The binding site on the Swiss Army Knife 2H phosphoesterase domain-containing protein poses a problem of mixed chemistry. A helical surface rich in tyrosine and phenylalanine lies beside strand and loop segments, with acidic and basic residues among them. A binder must cover the nonpolar groups while leaving the polar ones with either a partner or access to water.

Target sequence: MTEYIEIRGYLDYDPDRQNMKNRTQYWCVLQLPNDLVRYYQYFVRKEHHVDMQMPAWGAHVSIIRGEKPDDNHIHLWKKYHKQKFTIRFNPYIDQVKDKKQSGSFYIINFESPELMKIREELGLSVHNDFHLTIGRTYYD

Starting design, a 94-residue minibinder: GITLEDLVVEFVKDLLKKAGVSKKKIKKLLGKQELVAAIFILAFKYLHGKVPEEKSEEMAEDIIKDNAKNVPIKPELFKEVFEKFIKKLKKYAQ

Folding the sequences together gives this model.
Amino acid sequence: MTEYIEIRGYLDYDPDRQNMKNRTQYWCVLQLPNDLVRYYQYFVRKEHHVDMQMPAWGAHVSIIRGEKPDDNHIHLWKKYHKQKFTIRFNPYIDQVKDKKQSGSFYIINFESPELMKIREELGLSVHNDFHLTIGRTYYD
Amino acid sequence: GITLEDLVVEFVKDLLKKAGVSKKKIKKLLGKQELVAAIFILAFKYLHGKVPEEKSEEMAEDIIKDNAKNVPIKPELFKEVFEKFIKKLKKYAQ
């Protein structure tokens, strides 16, 4: 039984992250609807009796963060800026304990050949492991 | 074959059609990927034993009302269409 949902977002290269003191250069995200994360938080609240704040940067998937393409590929930076991309994922939520401080992260892990190809086209390392952060707690 | 998403879309479409919503407005509401996704996630949780049927009905109604605020959906109609949806979900899982 295949239980995957498709969600469409748009690619956003070098997004404006207000209040970031040292801006990360060469950042590519898939921007997703914030209400998706809000519904996931609603389900987590009902299942685990925990409340979470909306992630500071909203609903997004980081594809590239701080990885400058080499001189042979840099001209492709922003190639798909503001273009629509679809991801598919199983709704299962992973709870991952924070090893540095109290609390847990709630994330959705997924694979995306389409997002992986964006990295590959820029000459970056090829990983097929992407995640959407639903939120976190600061207590055990 | 029929996917879980297909069943979710059928449920929302059947409900809104029986509530008297125009074909054009139904298409617009079904284009709201957040609505379809929320019902999909709920159906997934029901099928995996995370949310019981009565709670699933309540949560589905909340999600529909949140997205179709100006559509009067009678509780009896919602229950009828939701029970049909549940039967289809059970068959899909077997």

The starting design meets the target mainly through its third and fourth helices. Each variant alters the incumbent, meaning the best design so far, and is compared with it. All structures and outcomes come from computational prediction, and none has been confirmed by experiment.

## Variant 1

Glu34Arg/Phe44Ser is predicted to be harmful. In the incumbent, binder Glu34 rests against target Pro33 and Asp35, and binder Phe44 covers target Glu3, Asn90 and Pro91. The variant cannot be placed reliably on the target. Losing the aromatic ring is a plausible cost, but it cannot be separated from the charge reversal.

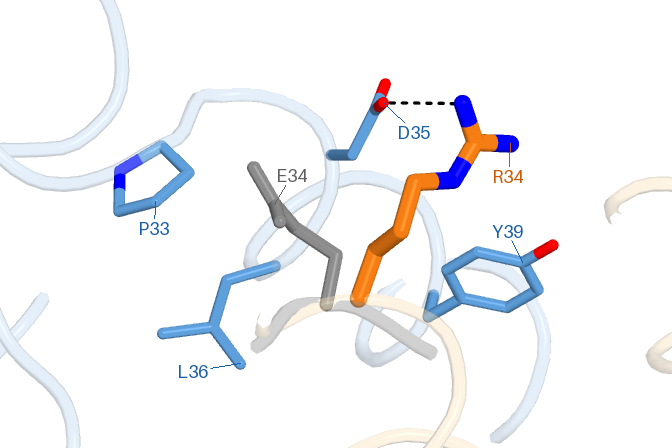
Glu34Arg, with the old side chain in gray, the new one in orange and target Pro33, Asp35, Leu36 and Tyr39 in blue. In every panel, a dashed line is a polar contact in that particular model; a bond that most other predictions lack is treated as absent in the text.

## Variant 2

Glu34Trp/His48Asn is predicted to bind more weakly. It puts a bulky indole where glutamate met target Pro33 and Asp35, and replaces the histidine that hydrogen-bonds to target Glu3. No dependable complex emerges, so either change could be responsible.

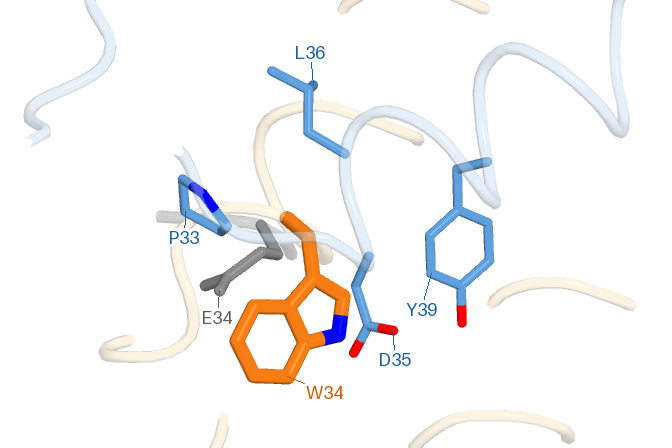
Glu34Trp with target Pro33, Asp35, Leu36 and Tyr39.

## Variant 3

Lys45Leu is predicted to be helpful and is carried forward. The lysine, on the third helix, lies against target Phe43 and forms a salt bridge with target Glu47. Leucine keeps only the Phe43 contact, which suggests that a nonpolar neighbor for this ring is worth more than the ion pair. Elsewhere, the hydrogen bond to target Glu3 passes from binder His48 to binder Tyr92.

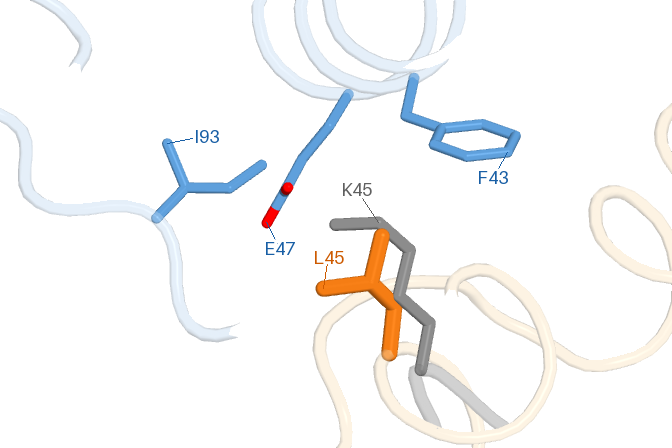
Lys45Leu with target Phe43, Glu47 and Ile93.

## Variant 4

Glu58Gln/Met59Gln, on the fourth helix, is predicted to be harmful. Binder Glu58 only grazes target Tyr42, and its replacement makes no lasting contact. Binder Met59 lies across target Tyr42, Phe43 and Lys46, whereas glutamine keeps the rings but loses Lys46. A polar amide probably suits this aromatic surface less well, although the changes are not tested separately.

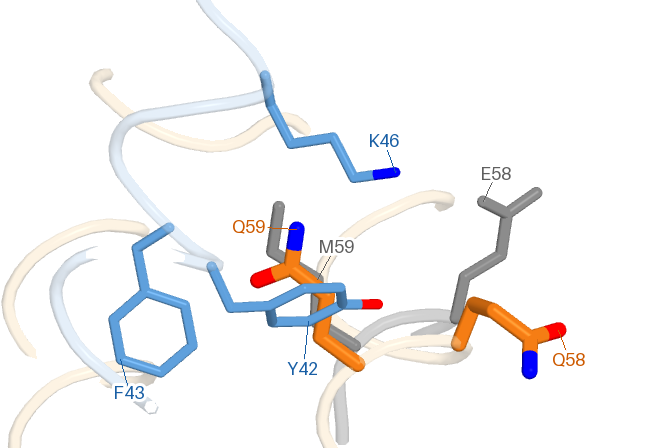
Glu58Gln/Met59Gln with target Tyr42, Phe43 and Lys46.

## Variant 5

Gln33Asn/Leu47Val is predicted to bind far more weakly. Binder Gln33 sits against target Ile7 and Arg8 and hydrogen-bonds to the Arg8 backbone, while binder Leu47 has no persistent target contact. The variant has no well-defined binding mode. Asparagine may be too short to reach the backbone, or the β-branched valine may unsettle the third helix.

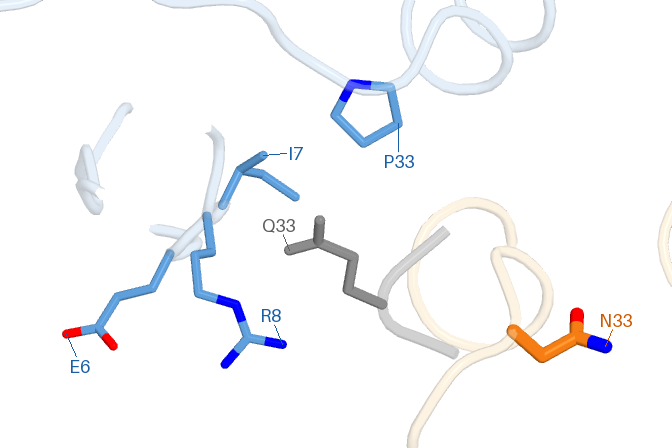
Gln33Asn overlaid on the incumbent's pose, with target Glu6, Ile7, Arg8 and Pro33.

## Variant 6

Ile41Val is predicted to be very harmful. In the middle of the third helix, binder Ile41 fits among target Tyr40, Phe43 and Pro91. Valine is only one carbon smaller, yet the binder can no longer be positioned with confidence. This hydrophobic recess appears to need precise filling.

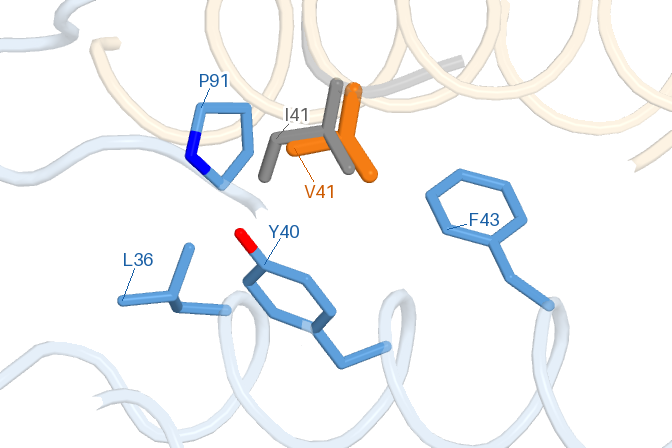
Ile41Val with target Leu36, Tyr40, Phe43 and Pro91.

## Variant 7

With Leu42Phe, the design is predicted to bind more weakly. Both side chains contact target Phe43. Binder Lys50 gains a salt bridge with target Glu47, while binder Gln33 loses touch with target Ile7. The larger ring finds no additional partner and may instead nudge the helix out of position.

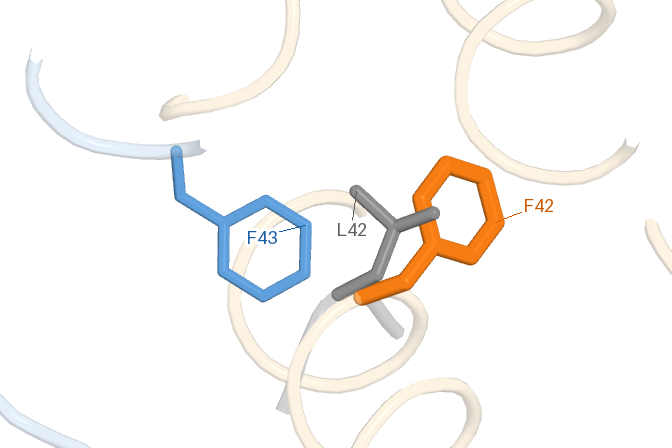
Leu42Phe with target Phe43.

## Variant 8

Leu45Phe/Lys50Gln is predicted to bind more tightly and becomes the incumbent. Where leucine reaches only target Phe43, phenylalanine also meets Tyr40, Pro91 and Ile93, spanning the target's helix and adjacent loop. Binder residue 50, itself in a loop, stays peripheral: lysine brushes target Glu47, and glutamine brushes target Glu47 and Tyr92. The broader hydrophobic packing is the likelier cause, but the gain belongs to the pair.

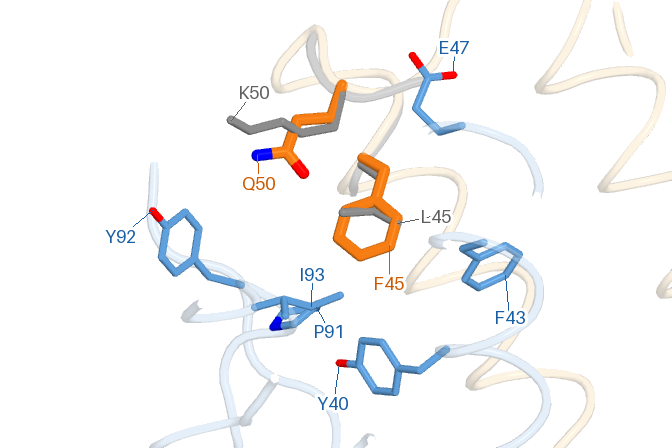
Leu45Phe/Lys50Gln with target Tyr40, Phe43, Glu47, Pro91, Tyr92 and Ile93.

## Variant 9

Phe44Trp is predicted to be helpful and is retained. Old and new rings both lie against target Glu3, Asn90, Pro91 and Tyr92, and binder Glu5 gains a contact with target Ile5. With its partners unchanged, the larger indole may simply cover the same loop surface more completely.

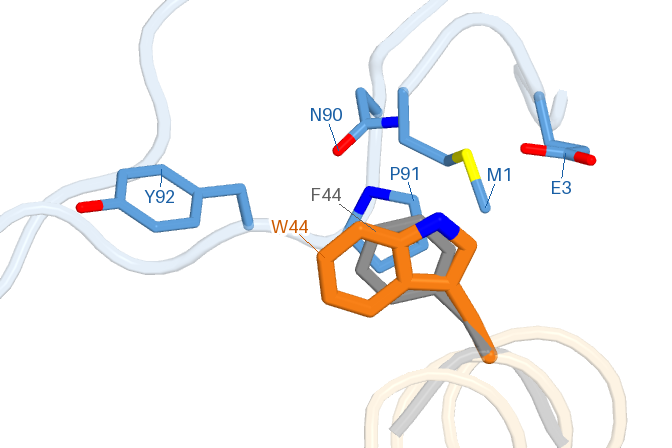
Phe44Trp with target Met1, Glu3, Asn90, Pro91 and Tyr92.

## Variant 10

Asp62Tyr is predicted to bind more tightly, and the change joins the incumbent. The aspartate, on the fourth helix, touches and hydrogen-bonds to target Tyr42. Tyrosine lies against both target Tyr39 and Tyr42 and hydrogen-bonds to target Arg38 instead. A ring tipped with a hydroxyl seems well matched to an aromatic patch with a charged border.

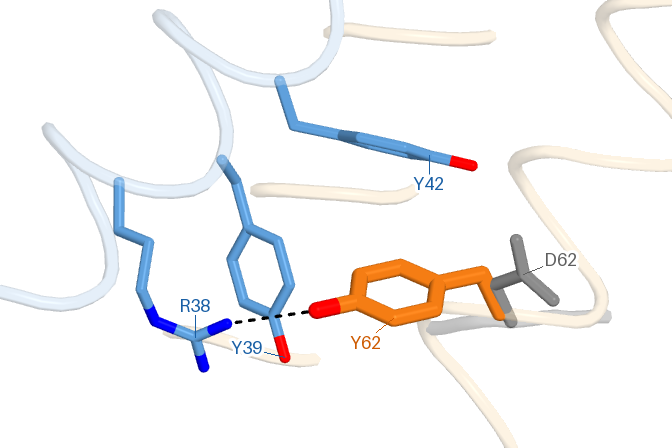
Asp62Tyr with target Arg38, Tyr39 and Tyr42.

## Variant 11

Met59Glu is predicted to be strongly harmful. Methionine covers target Tyr42, Phe43 and Lys46, and with glutamate no reliable arrangement is found. A carboxylate could in principle pair with the lysine, but stripping its water beside the rings is probably too costly. Together with the earlier glutamine, this points to a need for nonpolar character here.

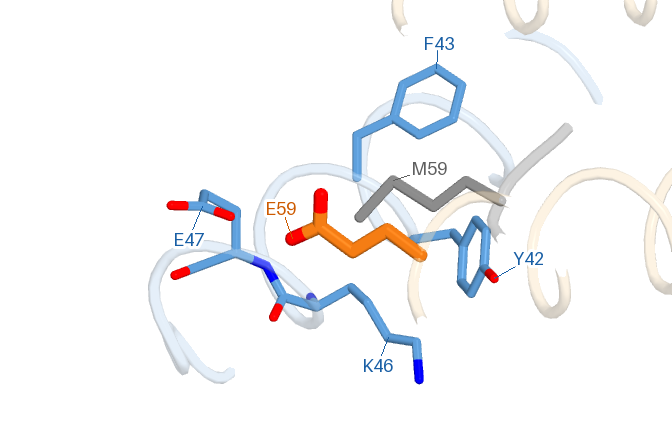
Met59Glu overlaid on the incumbent's pose, with target Tyr42, Phe43, Lys46 and Glu47.

## Variant 12

Asp66Tyr is predicted to be harmful. Binder Asp66, further along the fourth helix, forms a salt bridge with target Arg38 and a hydrogen bond with target Tyr39. Tyrosine replaces these with simple packing against Tyr39, and binder Tyr62 loses its hold on both target residues. The added ring apparently cannot repay the loss of this polar network.

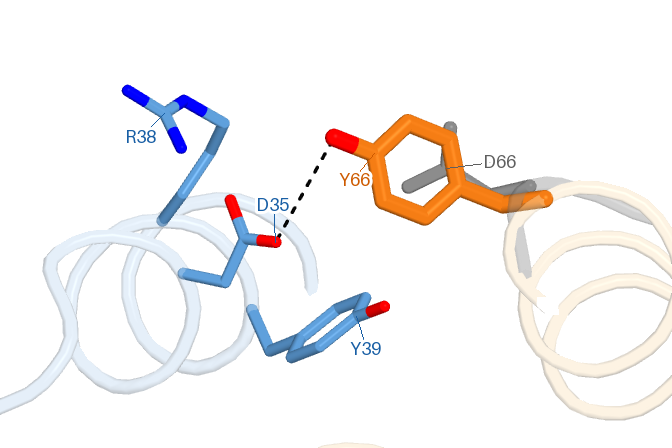
Asp66Tyr with target Asp35, Arg38 and Tyr39.

## Variant 13

Asp66Val is predicted to bind much more weakly. Valine makes neither of the aspartate's polar bonds and scarcely reaches target Tyr39. Binder Tyr62 again disengages from target Arg38 and Tyr39, and binder Glu34 parts from target Asp35. Valine may fare worse than tyrosine because it offers almost no packing in exchange.

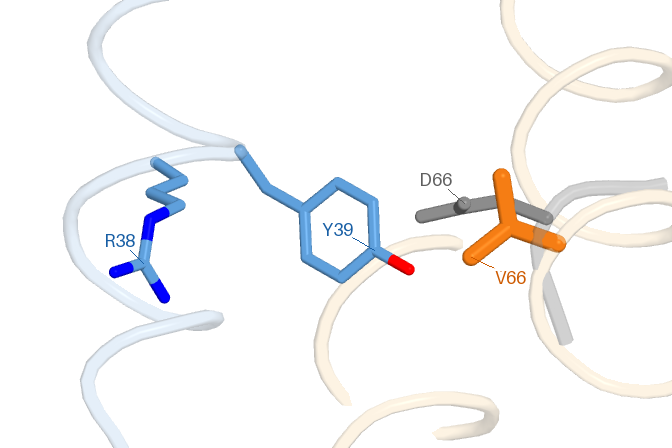
Asp66Val with target Arg38 and Tyr39.

## Variant 14

Leu4His/Ala38Ser is predicted to be harmful. On the first helix, histidine keeps leucine's contact with target Glu3 and adds target Met1. On the third, serine sits against target Tyr39 as alanine does. However, binder Glu5 leaves target Ile5, and binder Tyr92 loses its hydrogen bond to target Glu3. The cause may be a disturbance near the target's N terminus, a hydroxyl in a nonpolar contact, or both.

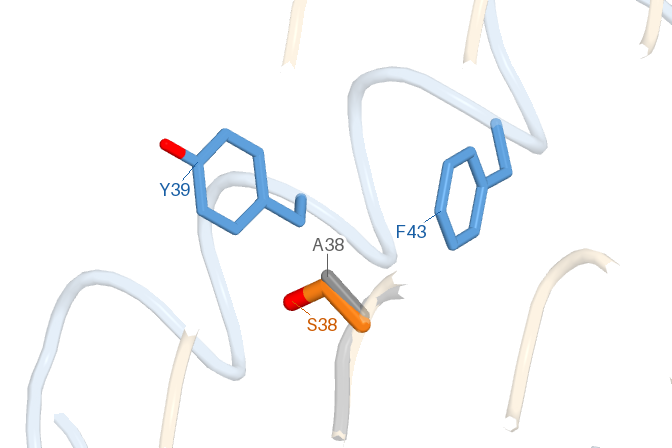
Ala38Ser with target Tyr39 and Phe43.

## Variant 15

Gln33Glu is predicted to be harmless but brings no gain, so the incumbent keeps glutamine. Glutamate preserves the packing and backbone hydrogen bond with target Arg8 and adds a salt bridge to it. Meanwhile, both this residue and binder Ala37 lose contact with target Ile7. The new ion pair and the lost packing seem to cancel.

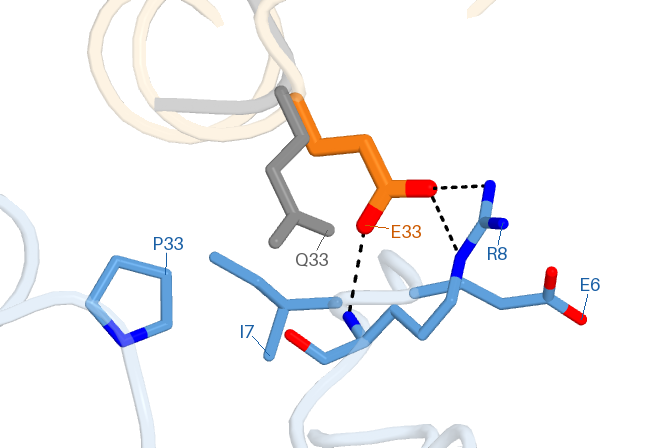
Gln33Glu with target Glu6, Ile7, Arg8 and Pro33.

## Variant 16

Leu42Tyr is predicted to bind more weakly. Leucine touches only target Phe43, while tyrosine also reaches target Tyr39 and Tyr42 and hydrogen-bonds to the Tyr39 backbone. Yet binder Ile41 and Ile63 both lose target Phe43. As with phenylalanine at this position, a large ring appears to compromise packing elsewhere.

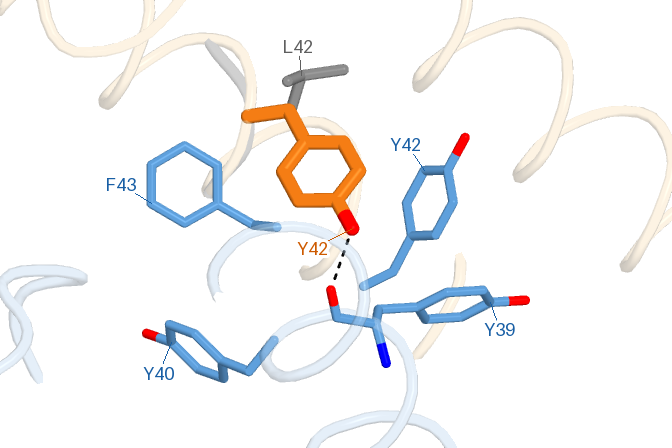
Leu42Tyr with target Tyr39, Tyr40, Tyr42 and Phe43.

## Variant 17

Phe45Tyr is predicted to be harmful. Tyrosine keeps target Phe43 and Pro91 and hydrogen-bonds to the Pro91 backbone, but it gives up target Tyr40 and Ile93. Accommodating the hydroxyl probably draws the ring away from its best hydrophobic fit.

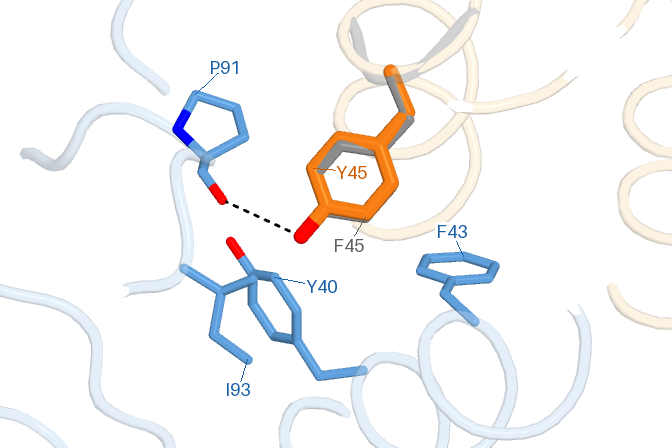
Phe45Tyr with target Tyr40, Phe43, Pro91 and Ile93.

## Variant 18

With Ala38Ile, the design is predicted to bind far more weakly. Alanine contacts only target Tyr39. Isoleucine adds target Leu36 and Phe43, while binder Glu34 loses target Asp35. These contacts do not by themselves explain so large a penalty, though a branched side chain may keep the third helix from seating closely.

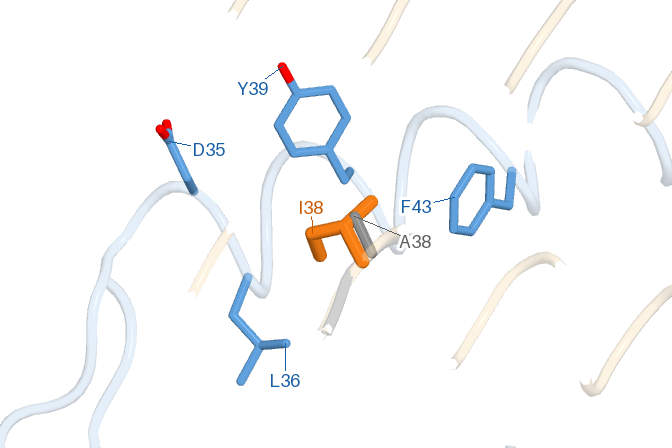
Ala38Ile with target Asp35, Leu36, Tyr39 and Phe43.

## Variant 19

Ile41Tyr is predicted to be severely harmful. Isoleucine's contacts with target Tyr40, Phe43 and Pro91 disappear, and tyrosine meets target Leu36 instead. Binder Ala37 also loses target Ile7, and binder Phe45 loses target Tyr40. The recess that valine seems to underfill is probably too small for tyrosine.

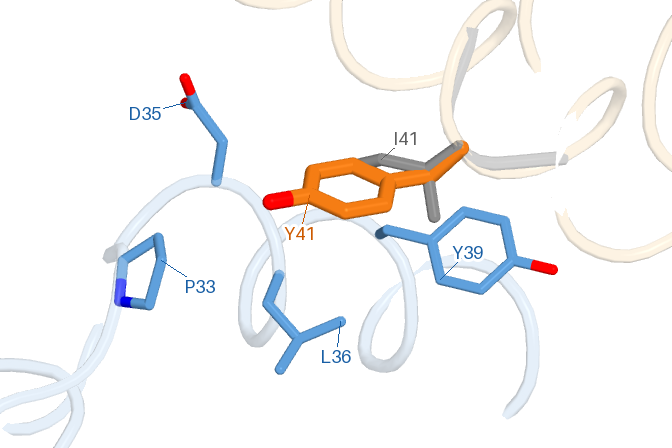
Ile41Tyr with the old binder overlaid on the new pose, beside target Pro33, Asp35, Leu36 and Tyr39.

## The final design

The best design overall is variant 10, which carries Phe44Trp/Lys45Phe/Lys50Gln/Asp62Tyr and is predicted to bind far more tightly than the starting design. Its interface is modelled with confidence. In this final model, binder Trp44 also hydrogen-bonds to target Glu3, and binder Lys55 and Glu58 form salt bridges with target Glu47 and Lys46, respectively.

Final sequence: GITLEDLVVEFVKDLLKKAGVSKKKIKKLLGKQELVAAIFILAWFYLHGQVPEEKSEEMAEYIIKDNAKNVPIKPELFKEVFEKFIKKLKKYAQ

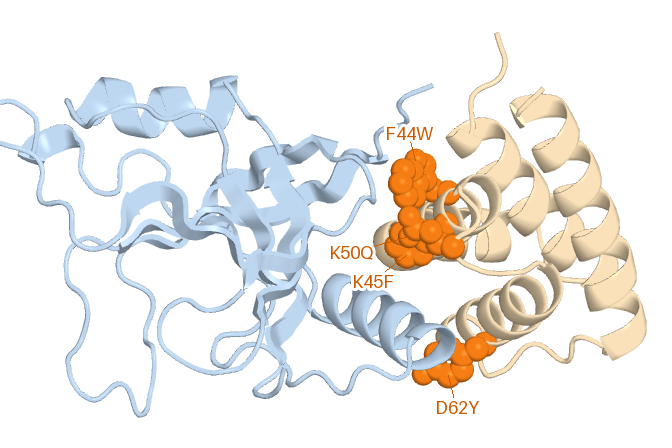
The whole final complex, with the target in pale blue, the binder in pale orange and side chains that differ from the start as orange spheres.

## What the target wants from a binder

The predictions favor a closely fitted hydrophobic core around target Tyr40, Phe43 and Pro91. On the binder, this means isoleucine at 41, phenylalanine at 45 and a nonpolar methionine at 59, with tryptophan at 44 over the neighboring target loop. Binder positions 38 and 42 do best with the modest bulk of alanine and leucine.

At the margins, the predictions favor specific polar partners. Binder Tyr62 and Asp66 jointly engage target Arg38 and Tyr39, and either glutamine or glutamate at binder position 33 reaches the backbone of target Arg8.

They argue against resizing binder residue 41, enlarging 38 or 42, making 45 or 59 more polar, and removing the carboxylate at 66. An extra contact or hydrogen bond is not expected to help when it displaces packing that already fits.